# Minibinder substitutions against a PqqD family protein

The target is a PqqD family protein from Halioglobus sp.

Target sequence: MPEAESRDRIALSSRLRHRAVGDEGVLVHLDSGRVIVVNEVGLFIIQQLAKPISRADLVQAVVDEFEVGPQEAERDMECFLDELGGEQLLAADATDPVQ

Starting binder sequence: DELEEEFLEFLEEKPGGDPLTVAGKFVLRVLNRLKKIDDSEEGKKKKRRIFRRALRIISRVLEEKEGMSPEEVDFYREMDAYRRRRRRRRRRRQ

Predicted structure:
């Protein structure tokens, strides 16, 4: 359901810190101490989420940067963003509360 | 080893505190130290090796000193985006 998708901006929680380690990314949640290690594509995505961005723009950024087709990128992005949300790594106000 | 002793001292400074929160803060300390290593291919490998060793040490210390089970010592998680290997497509620095 595409309602308000272009208006739903996604951003990292302000309580996160992230760093590159080699080709990997590491996120640390300052309140919980939770540590997340992501691969190279994940690091790229986290870097894009440093400021609010729509899901559509985020998928396009991945397609522009990596050898992946747009439909595969959409599906894999949905999975990755669901995992980030499940770990409380996304800003609550940037997420569509209806879905 | 030096990282293990550092983490043990870090834990002792927070008696009664949440060990998982302390572990995360210690990871940040390690990450800041790694900034001194350059981003050459050898530097990237060294950073990764040191970082991964730190994660193993933290897990072991939490199990041994805090009496935490493996499930309780789940302070870090691998979360790979696009699990299949992806190559960058654009012309990099050229």
């Amino acid at each position: 359901m595409p309602e308000a998708e272009s208006r739903d901006r996604i951003a990292l929680s302000s309580r996160l810190r992230h760093r590159a380690v080699g080709d990997e990314g590491v996120l640390v949640h300052l309140d919980s101490g939770r540590v997340i290690v992501v691969n190279e594509v994940g690091l790229f995505i986290i870097q894009q989420l440093a400021k609010p961005i729509s899901r559509a723009d985020l998928v396009q950024a991945v397609v522009d940067e990596f050898e992946v087709g747009p439909q595969e990128a959409e599906r894999d992005m949905e999975c990755f963003l669901d995992e980030l949300g499940g770990e409380q790594l996304l800003a609550a106000d940037a997420t569509d509360p209806v879905q | 080893d030096e990282l293990e002793e550092e983490f043990l001292e870090f834990l002792e400074e927070k008696p009664g505190g949440d060990p998982l929160t302390v572990a995360g803060k210690f990871v940040l300390r390690v990450l800041n130290r790694l900034k001194k290593i350059d981003d050459s291919e050898e530097g990237k490998k060294k950073k990764r090796r040191i970082f991964r060793r730190a994660l193993r040490i933290i897990s072991r210390v939490l199990e041994e000193k805090e009496g935490m089970s493996p499930e309780e010592v789940d302070f870090y998680r691998e979360m790979d985006a696009y699990r299949r290997r992806r190559r960058r497509r654009r012309r990099r620095r050229q």

All structures and substitution effects here come from a prediction model, not from measurement.

## Helix 2 and the C-terminal loop

With T21N+Y82E+R89H in the binder, predicted affinity falls. Glu82 leaves the largely nonpolar pocket around target Val41, Ile45 and Val62, and His89 loses arginine's hydrogen bonds to the target backbone around Glu65. Asn21 shifts a hydrogen bond from target Ser32 to Asp31. Either loop loss could contribute.

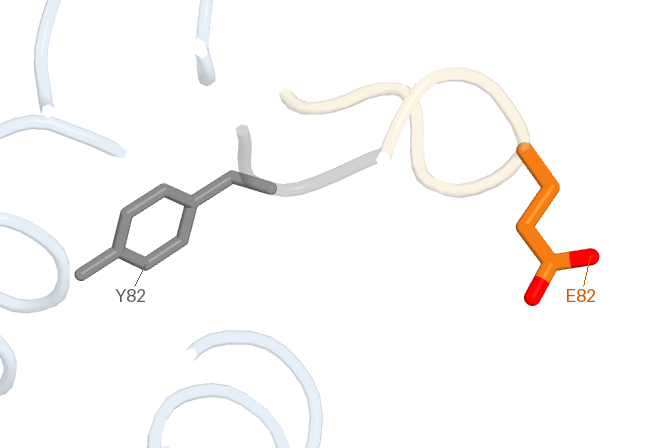
Y82E, with the old binder laid onto the new pose and no target residue close enough to draw; close-ups show old side chains in gray, new ones in orange and target residues in blue. Only one of the repeated predictions is pictured each time, with dashes for its possible hydrogen bonds; only those that persist from model to model count as bonds in the text.

N32D is expected to enhance affinity. Asn32, on binder helix 2, only grazes target Arg19, whereas the similarly sized but negative aspartate forms a salt bridge with it, the likely source of the gain. This variant becomes the parent sequence.

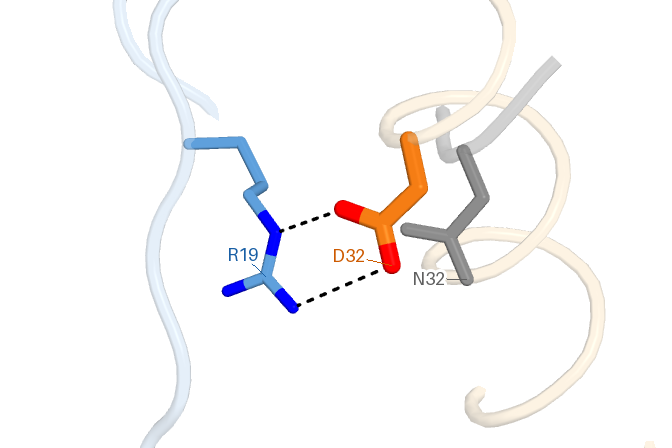
N32D beside target Arg19.

D32S+F75R+D80S is disfavored by the calculation. Neutral Ser32 gives up that salt bridge. Arg75 keeps its backbone pairing with target Val35 but trades nonpolar packing there for contact with Arg34, and Ser80 slips off target Asn39.

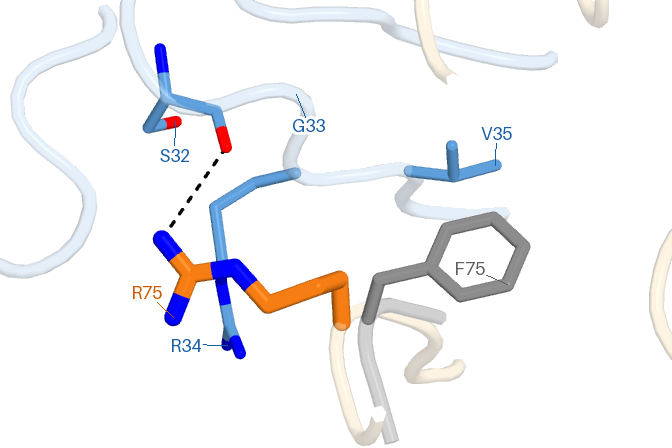
F75R with target Ser32, Gly33, Arg34 and Val35.

Y82F leaves predicted affinity essentially unchanged. Phenylalanine fills the same pocket without tyrosine's hydrogen bond to the backbone of target Ala73, so the hydroxyl appears dispensable. The parent sequence stays.

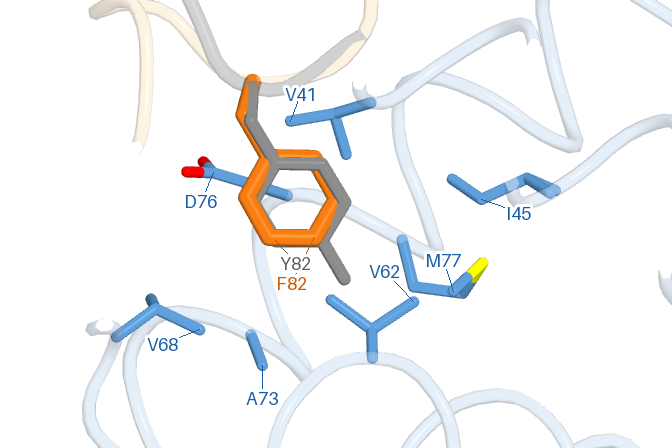
Y82F among target Val41, Ile45, Val62, Val68, Ala73, Asp76 and Met77.

Predicted affinity also holds steady for L31P+R48Q+R86M, which is not adopted. Pro31 still touches target Arg19, though the binder's Asp32 salt bridge is lost. Gln48 replaces a salt bridge to target Glu24 with packing and a hydrogen bond to the Asp23 backbone. Met86 cannot pair with target Glu72 or Asp76 but preserves packing on Val41, Phe66 and Val68.

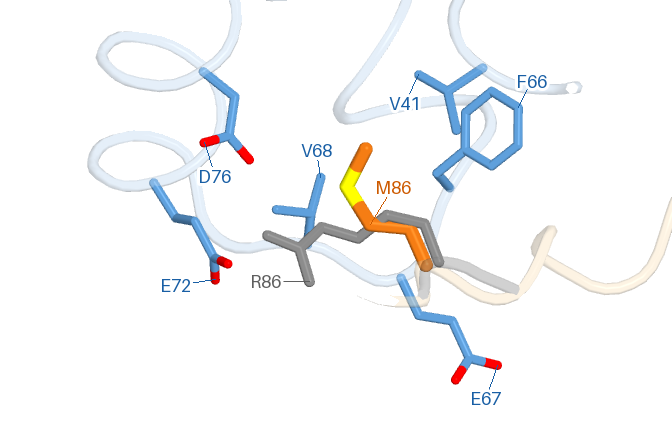
R86M with target Val41, Phe66, Glu67, Val68, Glu72 and Asp76.

## Contacts with the target's strands

Predicted affinity drops sharply with L28F+K44R+E78R. The bulkier Phe28 moves off target Val28 toward Arg19, and Arg44, in helix 3, loses lysine's salt bridge to target Asp23. Arg78 turns a like-charge approach to target Glu24 into a salt bridge, but binder Arg48 loses its own bridge to that residue.

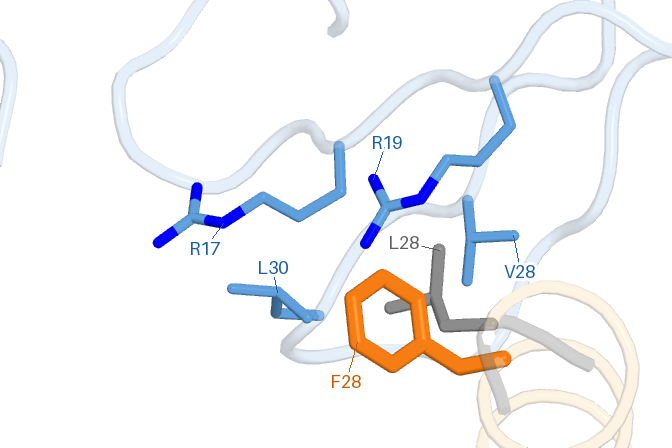
L28F with target Arg17, Arg19, Val28 and Leu30.

L28K+K47R+R77A is much less likely to bind, by the model. Lys28 puts a charge against nonpolar target Val28 and Leu30, while position 47 stays marginal. Ala77 retains the backbone pairing of the binder's strand but loses salt bridges to target Glu83 and Glu87. As in the previous variant, binder Leu28 is replaced and the bridge to target Asp23 disappears, making both suspects.

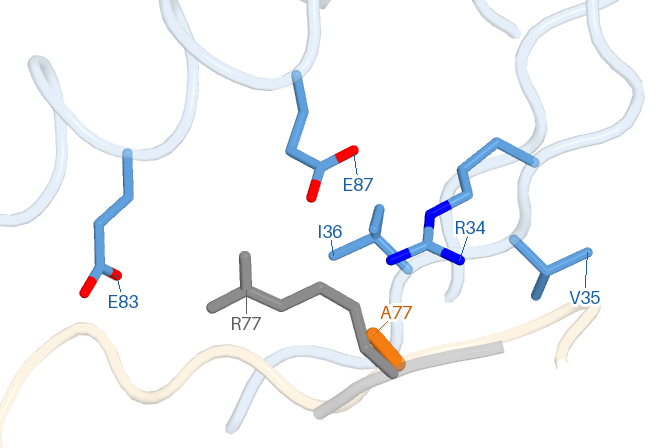
R77A with target Arg34, Val35, Ile36, Glu83 and Glu87.

## The binder loop against the target's helices

L55Y+A81V+R88Y is expected to reduce affinity. Position 55 makes no lasting contact before or after. Val81 abandons alanine's place by target Asn39, Val41 and Phe80, while Tyr88 exchanges salt bridges with target Glu40 and Glu65 for packing around Val62 and Val68. The loop seems to settle into a different arrangement.

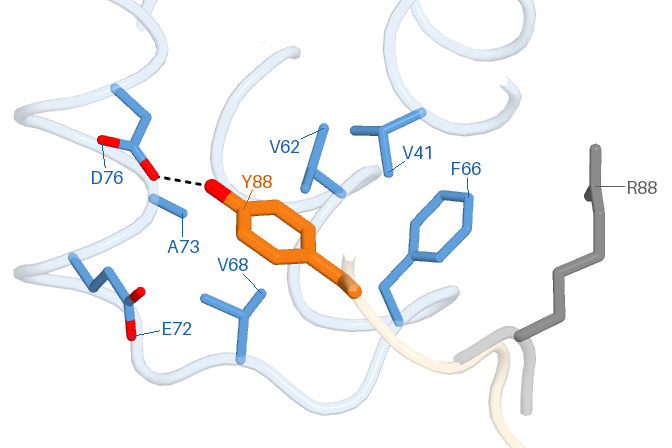
R88Y, with the old binder laid onto the new pose, near target Val41, Val62, Phe66, Val68 and Asp76.

For F75I+M79Y+R84K, predicted affinity is lower. Ile75 preserves the contacts with target Val35, and position 84 remains off the interface. Tyr79 gains a hydrogen bond to target Glu87 but loses methionine's packing on Phe80 and Leu84, suggesting that a rigid ring suits this site poorly. Binder Arg77 also loses its salt bridges.

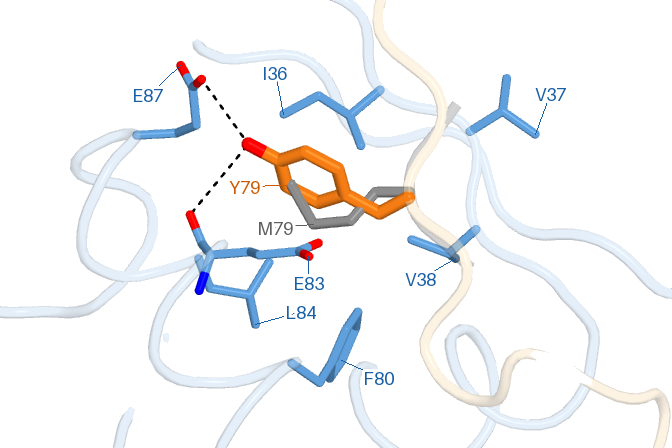
M79Y near target Ile36, Phe80, Glu83, Leu84 and Glu87.

The calculation rates Y82Q about level with the parent sequence, which is retained. Glutamine gives up much of the ring's packing but stays on target Val41 and hydrogen-bonds to Asp76. An aromatic residue is apparently optional here.

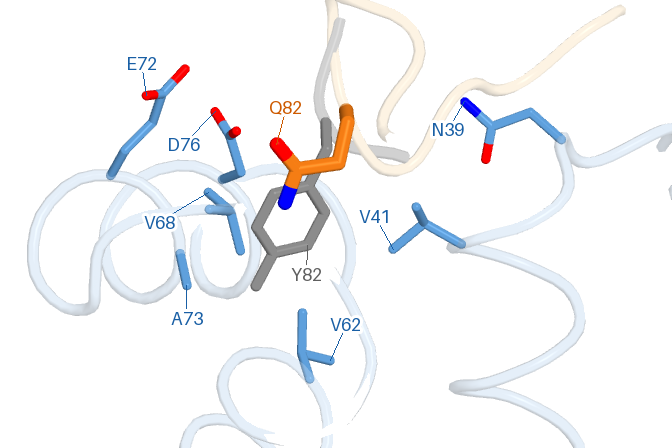
Y82Q near target Asn39, Val41, Val62, Ala73 and Asp76.

M79W alone lowers predicted affinity. Tryptophan keeps methionine's contacts and adds target Val38, but binder Arg77 loses its packing on target Arg34 and Ile36 and its salt bridge to Glu83. The large ring may crowd its surroundings, so extra contact need not mean a better fit.

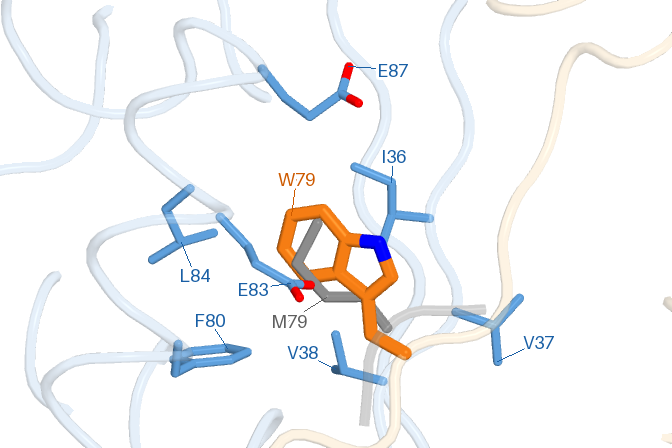
M79W near target Ile36, Val38, Phe80, Glu83, Leu84 and Glu87.

## The binder's helices, strand and loop together

G24Y+K44R+F51V is strongly disfavored by the calculation. Replacing glycine in helix 2, Tyr24 adds packing on target Val28, Leu30 and Gly33, while binder Leu28 loses target Arg17. Arg44 again fails to bridge to target Asp23, and the smaller Val51 leaves target Val26 and Val37 for Val21. The individual effects cannot be separated.

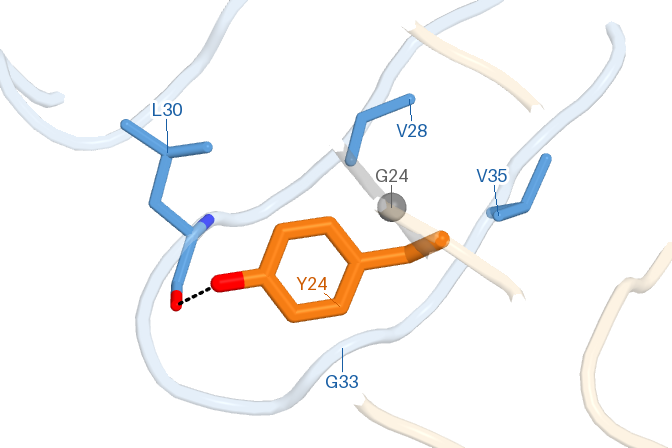
G24Y with target Val28, Leu30, Gly33 and Val35.

T21Q+Y82D+R86L makes little difference to predicted affinity and is not kept. Gln21 maintains the hydrogen bond to target Asp31, Asp82 leaves the pocket to hydrogen-bond with target Asn39, and Leu86 disengages. Binder Arg88 moves onto target Val41, Val68 and Glu72, perhaps compensating. Vacating the pocket therefore may not explain the earlier result with Y82E.

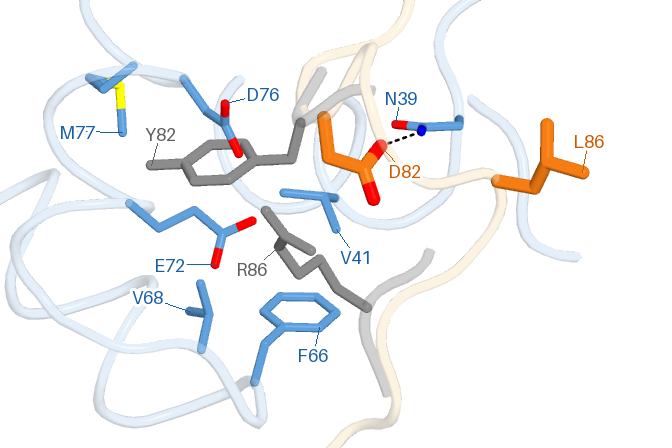
Y82D and R86L near target Asn39, Val41, Phe66, Val68, Glu72 and Asp76.

With Y76I+R77E+R89K, predicted affinity is about the same, so the parent sequence stands. Ile76 still rests on target Val35, and Lys89 preserves most of arginine's contacts. Glu77 sits near like-charged target Glu87 but forms a salt bridge with Arg34 and keeps the backbone pairing. Oppositely charged neighbors may let this position accept either charge.

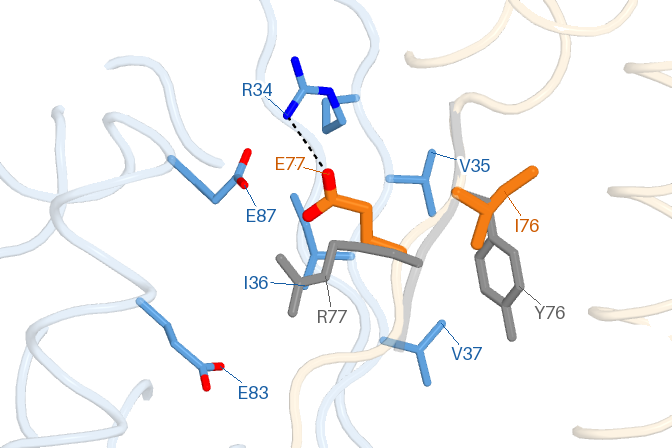
R77E and Y76I with target Arg34, Val35, Ile36, Val37, Glu83 and Glu87.

L20R+D32Q+K47L is less likely to bind, by the model. Position 20 remains peripheral, and Leu47 gains nonpolar contact with target Val21. Neutral Gln32 loses the salt bridge to target Arg19, a plausible cause given the N32D result.

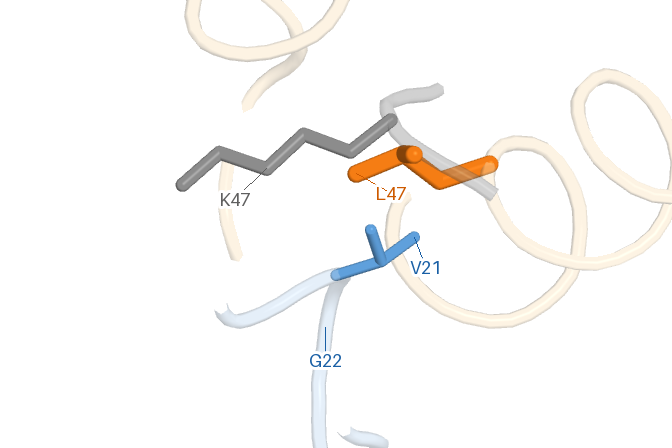
K47L beside target Val21 and Gly22.

Predicted affinity falls with D32Y+A81S+R92T. Tyr32 also loses target Arg19, and position 92 stays out of contact. Polar Ser81 shifts from target Asn39 and Val41 to hydrogen-bond with Glu83, while farther along the loop, binder Arg88 and Arg89 lose polar links to target Glu65.

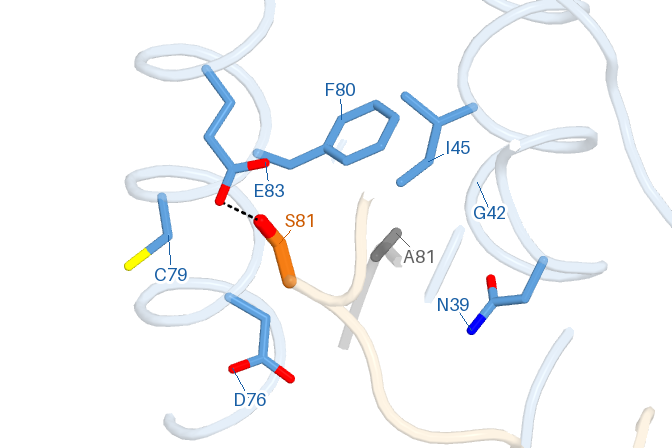
A81S near target Asn39, Cys79, Phe80 and Glu83.

Predicted affinity rises with T21I+F51L+R92H. Ile21 replaces threonine's hydrogen bond with packing on target Asp31 and Ser32. Leu51 has less contact with target Val26 and Val37 than phenylalanine, and His92 has no stable partner. Nearby, binder Lys47 settles against target Val21 and binder Arg91 bridges to target Glu65. No substitution can be credited alone, and all are carried into the new parent sequence.

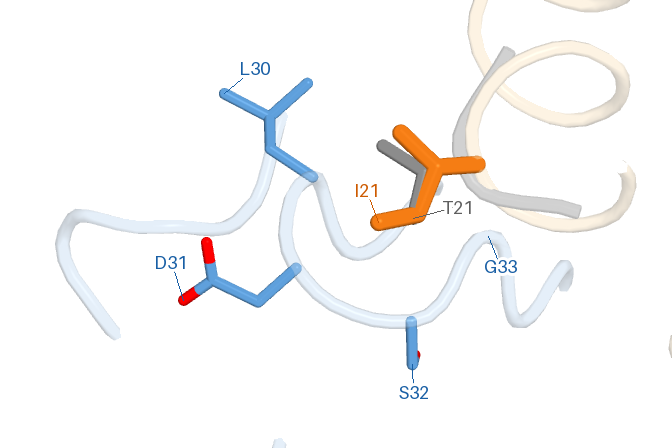
T21I with target Leu30, Asp31, Ser32 and Gly33.

The calculation disfavors V27A+A81L+R88P. The shorter Ala27 nearly loses target Val35. Leu81 keeps alanine's packing but not its backbone hydrogen bond to target Asn39, and uncharged Pro88 forfeits the salt bridges to target Glu40 and Glu65.

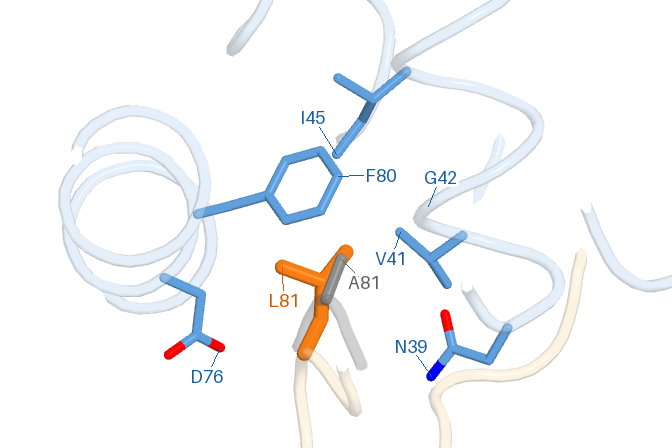
A81L near target Asn39, Val41, Ile45 and Phe80.

## The assembled interface

The best design combines T21I+N32D+F51L+R92H, with a confidently modelled interface and higher predicted affinity than the starting binder.

Final binder sequence: DELEEEFLEFLEEKPGGDPLIVAGKFVLRVLDRLKKIDDSEEGKKKKRRILRRALRIISRVLEEKEGMSPEEVDFYREMDAYRRRRRRRRRHRQ

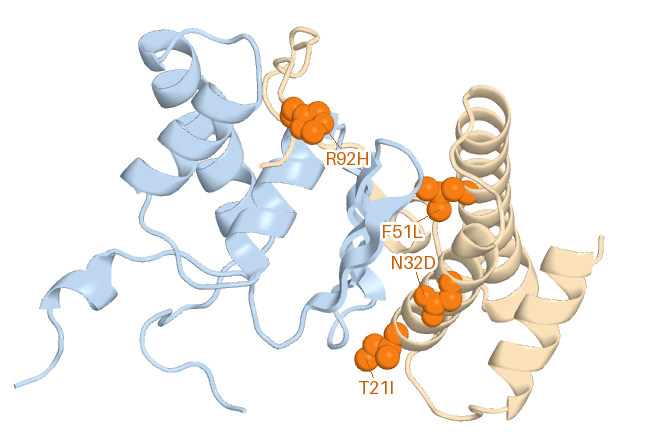
The whole final complex, with the target in pale blue, the binder in pale orange and side chains that differ from the start as orange spheres.

## What the target wants

The predictions favor a binder strand that pairs with the backbone of target Val35 and Val37, followed by flexible, nonpolar Met79 against target Ile36, Phe80 and Leu84. They also favor aspartate at binder position 32, opposite target Arg19. These side-chain preferences have the clearest support, from single substitutions, and argue against neutral residues at 32 and large rings at 79.

Combined variants give weaker evidence for keeping the binder's Leu28 on target Val28, Lys44 at target Asp23, small Ala81 by target Asn39 and Arg88 at target Glu40 and Glu65. Variants with phenylalanine or lysine at 28, or arginine at 44, fare especially badly in the model. Binder position 89 appears to suit a long basic side chain, and Ile21 and Leu51 are favored as part of a set.

Binder positions 77, 82 and 86 are more tolerant than their extensive contacts suggest. Changes there can leave predicted affinity intact, possibly because other contacts take over.